# Substitutions in a minibinder against a Devosia MIP18 family-like protein

The target is a MIP18 family-like domain-containing protein from unclassified Devosia.

Target sequence: MDSDDPGFDDEVAECLRDVLDPEIGLNVVDLGLVYVARRRGTVIDVALTLTSRACPLGELVLSQVRDCLARAYPGHELNVELVWSPAWTPDLITDRGYDLMGRERTRTLI

Starting binder sequence: SALDRFKRILKREFELFEARLDAGETELEAKQAYWTSLLKMWVLHAPMAKNAKDKGAFGRVLDRYEDMLDEKAREKLARLAQ

A model of the two together, with the target as the first chain:
């Protein structure tokens, strides 16, 4: 899921840019890990993945996402889940993600 | 040199990728672990480059290891299917 999806809430995504992938050290939005970021009244829906299913830190990332949202949206019901479909690939990294890494987007992995 | 260390690190990451395939992981699982490691190593080591030319050399090494992924992964899977 990328940030250009019309159902994607930019304010929720901006909150999540404070949450870093603990192995790579870049934020989860610009790594392309946030598949759903949606606000429905007082309900926040977030679905995210990790860059690899082998990563043992999934629960830490979920906890940090919940903490971020709880601070930004007090009193909201938070639905945060870890998902594995569709499978993450580096093609989901945003242009800003490449800028933050100091790397040019020099190939498409598809 | 810092570039030589980067090359050695990426070589070890590719060897781990091959070991994952040999241990029966799917191509996707092994690729994701490898991509994760390459990004991690880039973030850790690319800032050691002094200028754009040196950073370009790091980038070309990383590109080579990404390119090796497609050919070597296909070869390993073909052998394991025999």
């Amino acid at each position: 899921m990328d940030s250009d999806d019309p159902g994607f809430d930019d304010e929720v995504a901006e909150c999540l840019r404070d949450v870093l992938d603990p192995e790579i050290g870049l934020n989860v939005v610009d790594l392309g890990l946030v598949y759903v970021a949606r606000r429905r009244g007082t309900v926040i829906d977030v679905a995210l993945t990790l860059t690899s299913r082998a990563c043992p830190l999934g629960e830490l990332v979920l906890s940090q996402v919940r903490d971020c949202l709880a601070r930004a949206y007090p009193g909201h019901e938070l639905n945060v889940e870890l998902v594995w479909s569709p499978a993450w690939t580096p093609d989901l990294i945003t242009d800003r993600g490449y800028d933050l890494m100091g790397r040019e987007r020099t190939r498409t992995l598809i | 040199s810092a570039l030589d260390r980067f090359k050695r690190i990426l070589k070890r990451e590719f060897e781990l990728f091959e070991a994952r395939l040999d241990a029966g992981e799917t191509e996707l699982e092994a690729k994701q672990a490898y991509w994760t490691s390459l990004l991690k190593m880039w973030v850790l080591h690319a800032p050691m480059a002094k200028n754009a030319k040196d950073k370009g050399a790091f980038g070309r090494v990383l590109d080579r290891y990404e390119d090796m992924l497609d050919e070597k992964a296909r070869e390993k899977l073909a052998r394991l299917a025999q």

All structures and binding effects here are computed estimates that await experimental confirmation.

## Design 1: K11E/L28E/W35Q/W42Y

Q: Tell me if K11E/L28E/W35Q/W42Y compromises predicted binding.

A: Yes, severely, so the starting design remains the incumbent, the best so far. The binder adopts a different pose. Its L28 loses target A87, its W35 loses target W88, T89 and P90, and its W42 loses target M101 and R103. Binder position 11 has no steady contact either way. Removing so much nonpolar surface from helix 2 is a likely cause.

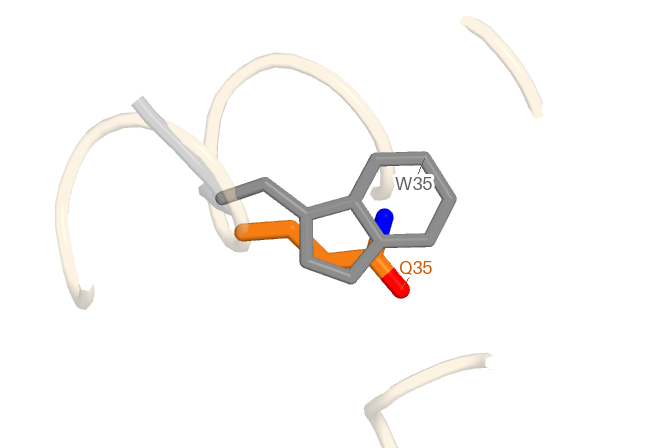
W35Q, with the old binder laid onto the new pose and no target residue near enough to draw; close-ups show old side chains gray, new ones orange and target residues blue. The close-ups each come from a single predicted structure, whose polar contacts are dashed; the text follows the consensus of the predictions, so the two can differ.

## Design 2: W35R/L39F/K40N/K55G

Q: What is the expected affinity change for the W35R/L39F/K40N/K55G variant?

A: A large decrease, with no reliable pose. In the incumbent, binder W35 and L39 cover a largely nonpolar patch including target I24, W88, P90, I93 and M101. Binder K40 meets target E23, and binder K55 hydrogen-bonds to the target G102 backbone. Charge and extra bulk may suit the patch poorly, but no substitution is isolated.

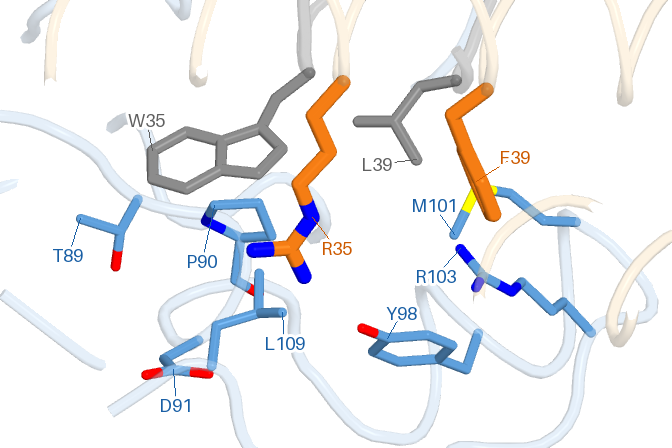
L39F and W35R laid onto the earlier pose, near target T89, P90, Y98 and M101.

## Design 3: W42R/G59E

Q: Does W42R/G59E weaken or strengthen the modelled association with the target?

A: It weakens it. Binder W42 lies against target M101 and R103 and hydrogen-bonds to the former's backbone. Arginine keeps only target R103, bringing like charges together. In helix 3, binder E59 grazes target G102, and binder L62 loses target R103. The lost contacts may explain the decline, though neither substitution can be blamed alone.

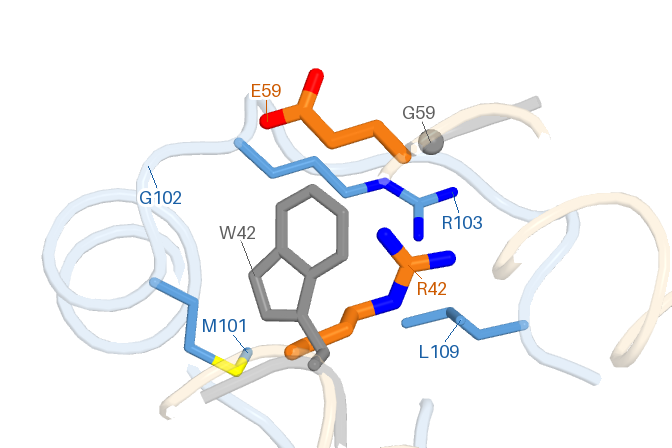
W42R and G59E beside target M101, G102 and R103.

## Design 4: W42E/K55Q/D63W/D70Y

Q: Does W42E/K55Q/D63W/D70Y strengthen or weaken the predicted complex?

A: It weakens it greatly, leaving the binder's placement uncertain. Binder D63 normally forms a salt bridge with target R103 and a hydrogen bond with target T106, and tryptophan cannot supply that charge. Replacing binder W42 and K55 may also disturb bonds to the target backbone, whereas binder D70 only brushes target R107.

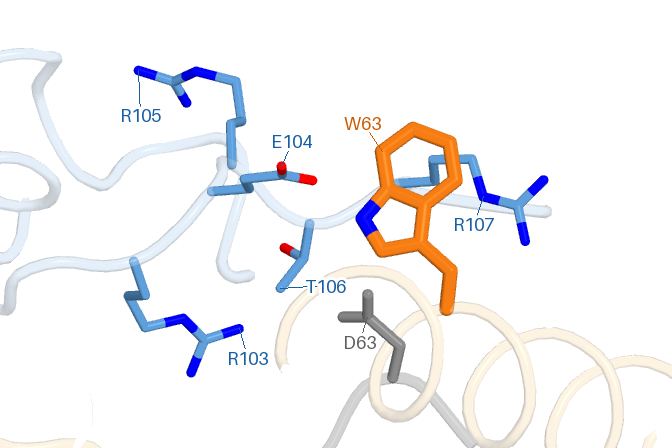
D63W with target residues R103 through R107.

## Design 5: L28M/K40H/K55Y/D67S

Q: Tell me if L28M/K40H/K55Y/D67S compromises computed binding.

A: Yes, badly, and no dependable pose emerges. The original binder residues contact target A87, E23, G102 and R107 respectively, the last through a salt bridge. Losing charged side chains across helices 2 and 3 may contribute.

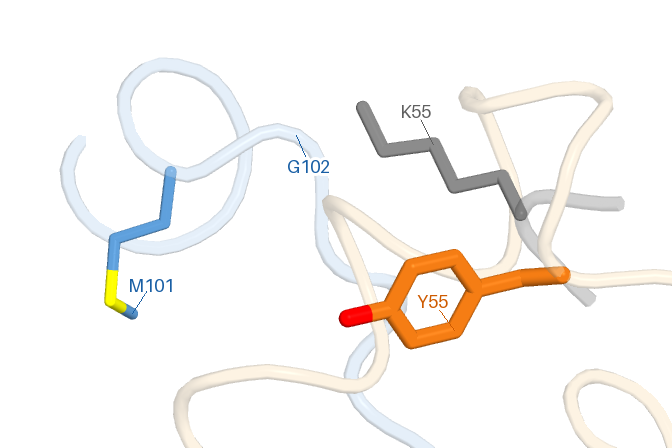
K55Y laid onto the earlier pose, beside target M101 and G102.

## Design 6: W42R/E66V

Q: What affinity change is expected for W42R/E66V?

A: An increase, and this becomes the incumbent. Binder R42 rests against target M101 without tryptophan's backbone hydrogen bond. Binder position 66 trades a salt bridge with target R103 for packing against target R107, and binder L62 and D63 also lose target R103. Elsewhere, binder R20 gains a salt bridge with target E23, and binder Y34 reaches target I110.

These gains may outweigh the losses. W42R also appears in design 3, so its effect seems to depend on the accompanying substitution.

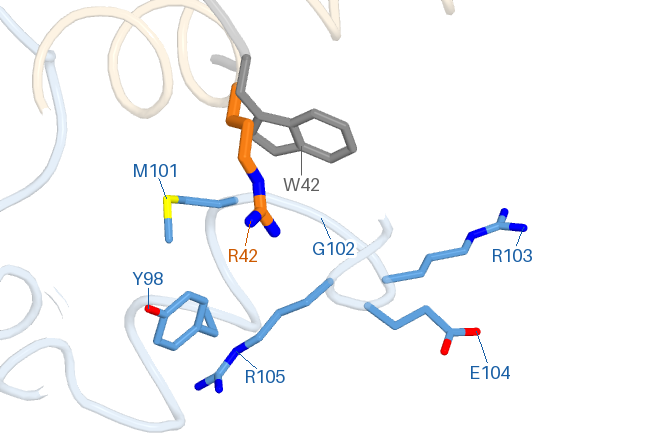
W42R among target Y98, M101, G102 and R103.

## Design 7: Q32L/L39I/D63N/D67M

Q: Does Q32L/L39I/D63N/D67M weaken or strengthen the predicted association?

A: It weakens it sharply, with no trustworthy pose. Leucine cannot replace binder Q32's hydrogen bond to the target W88 backbone, nor methionine binder D67's salt bridge with target R107. Isoleucine branches closer to the backbone than binder L39 and may fit less well among target I24, W88, I93 and M101. Binder D63 has no steady contact to lose at this stage.

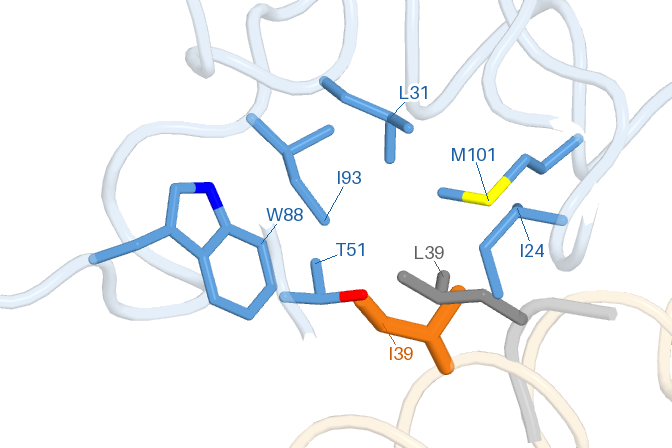
L39I surrounded by target I24, W88, I93 and M101.

## Design 8: K40Q

Q: Does K40Q strengthen or weaken the modelled complex?

A: It weakens it greatly, and this substitution alone leaves the pose unresolved. Binder K40, in helix 2, lies against target E23. Glutamine is shorter and uncharged, which suggests that lysine's reach or positive charge matters beside this acidic residue, although the modelled contact is packing and not a salt bridge.

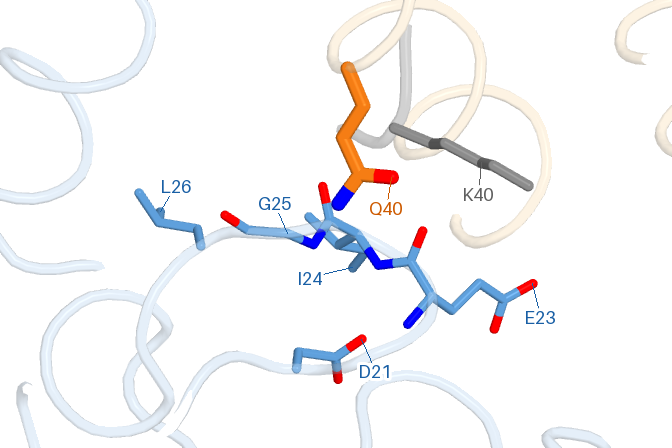
K40Q laid onto the earlier pose, near target D21, E23 and I24.

## Design 9: W35L/T36H

Q: Tell me if W35L/T36H compromises predicted binding.

A: Yes, heavily, and the binder cannot be placed reliably. Binder W35 spreads across target W88, T89 and P90, while binder T36 touches target I24 and hydrogen-bonds to target T51. Leucine offers less surface, and histidine may be too large for threonine's space. Either could account for the loss.

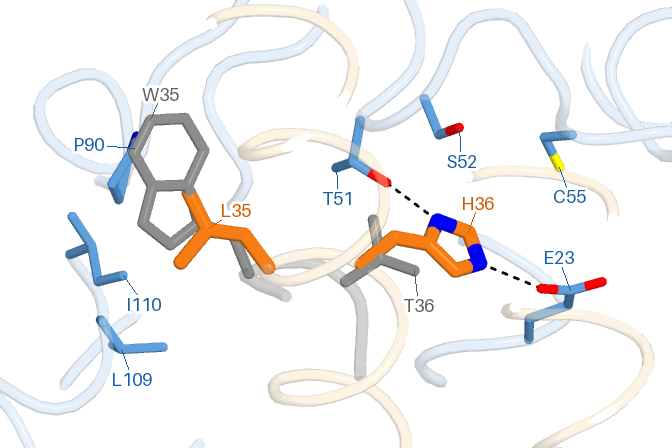
W35L and T36H near target E23, T51, S52 and P90.

## Design 10: S37M

Q: What is the expected affinity change for S37M?

A: An increase, so M37 is carried forward in the new incumbent. Neither serine nor methionine makes steady target contact from this helix 2 position. However, binder T36 gains packing with target E23, and binder R42 with target R103. Methionine favors helices more than serine does, so it may help indirectly by steadying the binding helix.

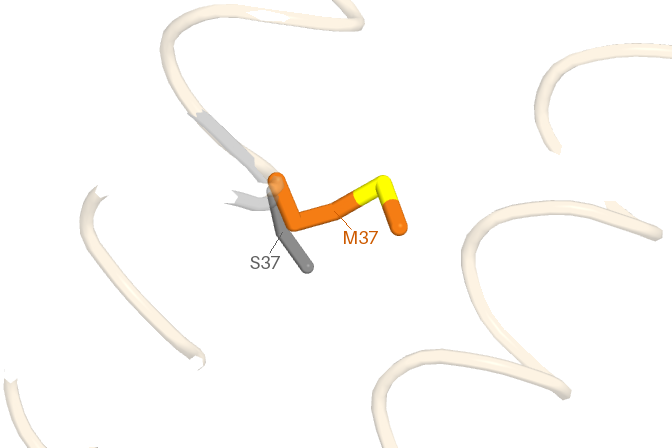
S37M, with no target residue near enough to draw.

## Design 11: K40Y/A46I

Q: Does K40Y/A46I weaken or strengthen the computed association?

A: It weakens it substantially, and no convincing pose remains. Binder K40 now sits against target E23 and I24, while binder A46 only skims target M101. The result fits the preference for lysine suggested by K40Q, though the larger side chain at binder position 46 may contribute.

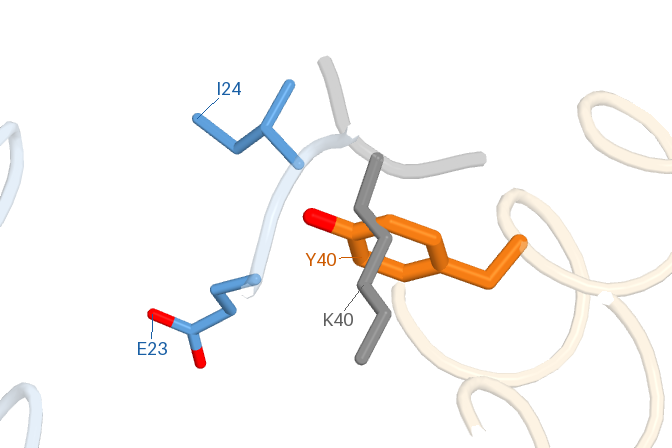
K40Y laid onto the earlier pose, beside target E23 and I24.

## Design 12: A73L

Q: Does A73L strengthen or weaken the predicted complex?

A: It does neither appreciably, and the incumbent stays. Alanine and leucine both just graze target I110 from binder helix 3, so the extra nonpolar surface apparently finds little to cover. Binder R42 loses its packing with target R103 at no evident net cost.

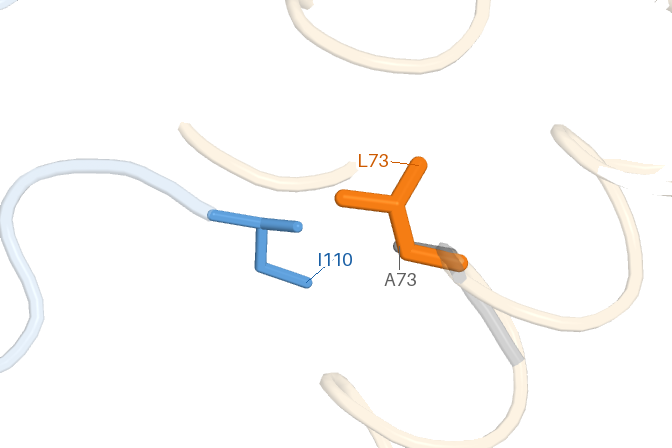
A73L beside target I110.

## Design 13: L10M/R12L/P47R/V66E

Q: Tell me if L10M/R12L/P47R/V66E compromises modelled binding.

A: It doesn't; predicted binding strengthens, and all four substitutions enter the incumbent. Binder P47 has no steady contact, whereas R47 lies against target G25 and hydrogen-bonds to its backbone. Restored binder E66 brushes target R103 in place of R107, and positions 10 and 12 in helix 1 remain without steady contact.

Binder K31 and W35 gain target I110, and binder A46 gains target M101. Binder R20 loses target A54, and binder Q32 loses its bond to the target W88 backbone. Replacing a helix-disrupting proline with a hydrogen-bond donor is a plausible benefit, but P47R is not tested alone.

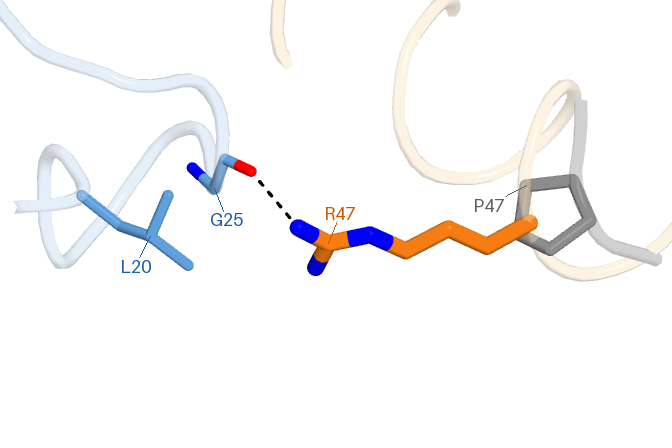
P47R beside target L20 and G25.

## Design 14: Q32L

Q: What affinity change is expected for Q32L?

A: A decrease. Binder Q32, in helix 2, nestles against target T51 and S52 and now hydrogen-bonds to the target R53 backbone. Leucine contacts target W88 instead. Binder W35 loses target T89 and I110, and binder K40 loses target I24, though binder R20 gains a bond to the target T51 backbone. Glutamine's amide probably helps position the helix against these loops.

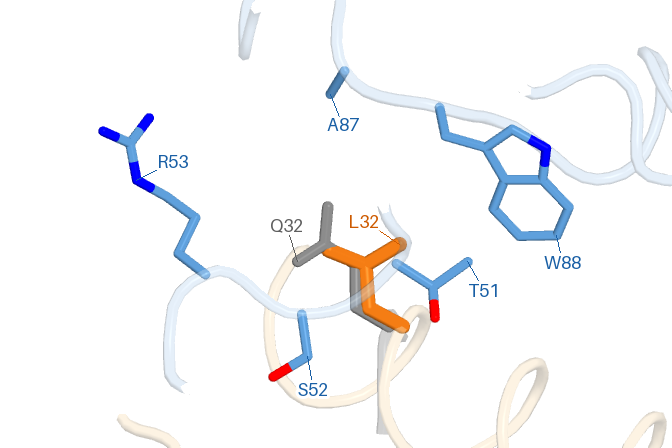
Q32L among target T51, S52, R53 and W88.

## Design 15: K31R/L39M/L62I/D63S

Q: Does K31R/L39M/L62I/D63S weaken or strengthen the predicted association?

A: It does neither to any clear degree and is not kept. Binder R31 swaps packing against target I110 for a bond to its backbone. Binder M39 retains target I24, I93 and M101 but loses W88. Binder I62 only skims target R103, which loses its salt bridge to binder D63 and now lies near binder R42's like charge. Gains elsewhere, such as binder D70 meeting target I110, may offset the losses.

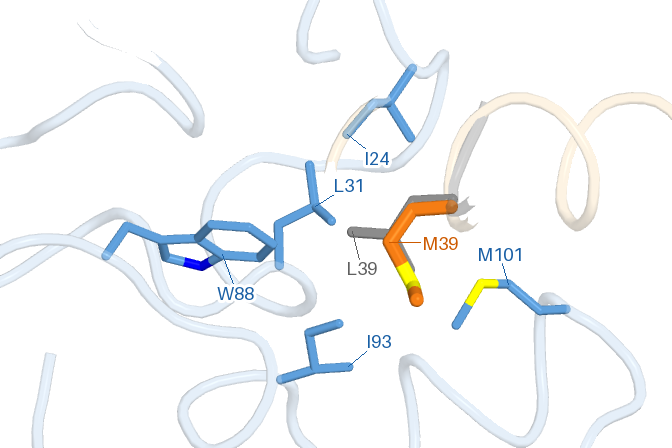
L39M among target I24, W88, I93 and M101.

## Design 16: K40W

Q: Does K40W strengthen or weaken the computed complex?

A: It weakens it drastically, leaving no reliable pose. A rigid, neutral ring system replaces the flexible, charged lysine beside target E23 and I24. Together with K40Q, this suggests that neither polarity nor bulk alone can stand in for lysine.

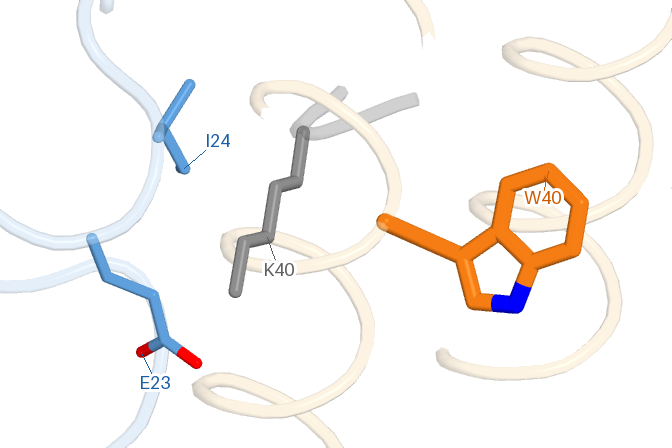
K40W laid onto the earlier pose, beside target E23 and I24.

## Design 17: R20Y/L28E/W35Q/K40H

Q: Tell me if R20Y/L28E/W35Q/K40H compromises predicted binding.

A: Yes, severely. Binder Y20 lacks arginine's salt bridge to target E23, and binder H40 scarcely reaches target E23 and I24. Binder Q35 keeps only target P90 from tryptophan's broad footprint, and binder E28 loses a marginal contact with target A87. Binder K31, Q32 and T36 also lose contacts, so reduced charge pairing and packing probably both contribute.

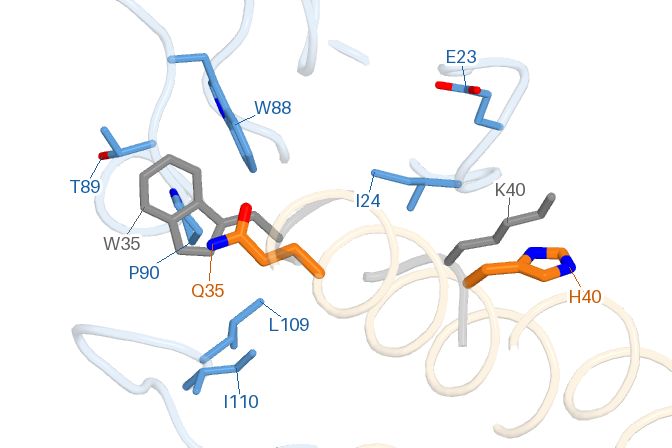
W35Q and K40H with target E23, I24, W88, P90 and I110.

## Design 18: Y34G/L39F/R42I/L62M

Q: What is the expected affinity change for Y34G/L39F/R42I/L62M?

A: A large decrease, with the pose uncertain. Glycine removes binder Y34's ring from target I110 and may loosen helix 2. Phenylalanine may crowd binder L39's nonpolar site, consistent with design 2, though neither design isolates it. Binder R42 and L62 both contact target R103, adding further possible causes.

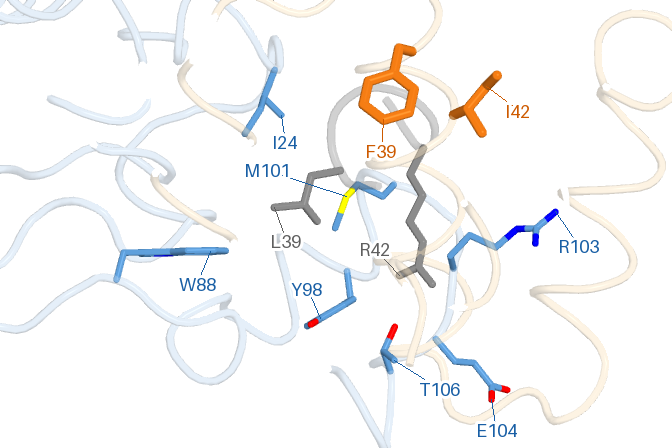
L39F and R42I laid onto the earlier pose, near target I24, W88, M101 and R103.

## Design 19: M10L/G59E/R60K/D70E

Q: Does M10L/G59E/R60K/D70E weaken or strengthen the modelled association?

A: It does neither noticeably, so the incumbent stands. Binder G59's backbone hydrogen bond to target R103 gives way to a glancing contact, and binder R42 comes near that residue's like charge. Binder positions 10 and 60 have no steady contact, and position 70 still only brushes target I110. Those three conservative, peripheral substitutions probably disturb little.

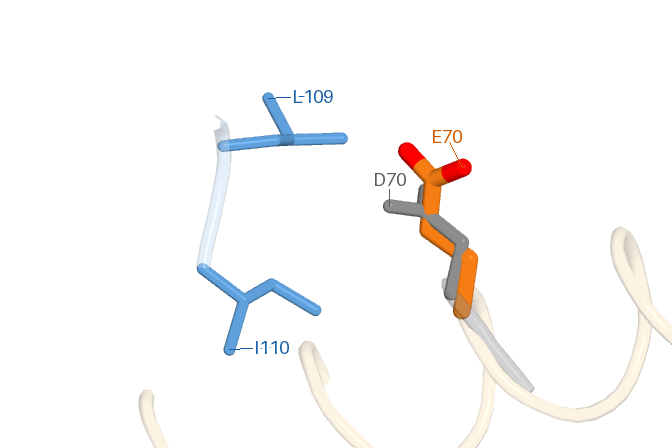
D70E beside target L109 and I110.

## The resulting binder

Design 13 is the best overall, with far better predicted binding than the start and a confidently modelled interface. It carries L10M/R12L/S37M/W42R/P47R, with binder position 66 back at glutamate.

Final sequence: SALDRFKRIMKLEFELFEARLDAGETELEAKQAYWTMLLKMRVLHARMAKNAKDKGAFGRVLDRYEDMLDEKAREKLARLAQ

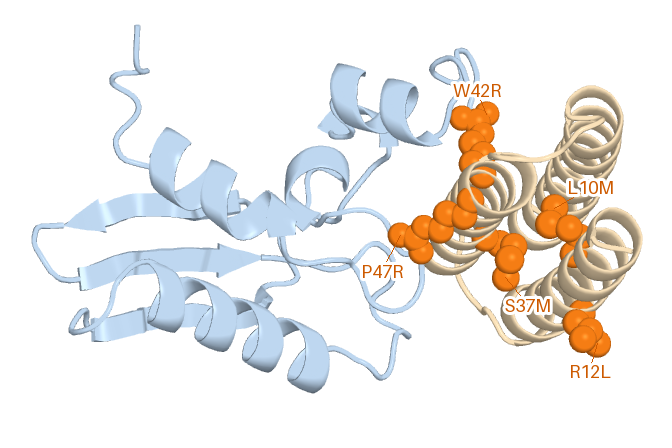
The whole final complex, with the target pale blue, the binder pale orange and side chains that differ from the start as orange spheres.

## What this target wants from a binder

The predictions favor an interface carried by binder helix 2, with a nonpolar center. A broad aromatic, binder W35, covers target W88, T89, P90 and I110. Aliphatic binder L39 sits among target I24, W88, I93 and M101, with binder V43 and A46 extending the cover of target M101. Methionine at binder position 39 is tolerated in one combination.

Around this center, they favor lysine at binder position 40 and glutamine at 32, both supported by single substitutions. Binder T36 hydrogen-bonds to target T51, and binder R20 pairs with target E23. Methionine at binder position 37 helps without steady target contact, while arginines at 42 and 47 are favored only as parts of combinations. Helix 3 adds contacts with target R103 and I110 and appears more tolerant of change.

The predictions argue against neutral replacements for binder K40 and against leucine at binder position 32. With less certainty, because the substitutions come in groups, they also disfavor replacing binder W35 or putting phenylalanine or isoleucine at binder position 39.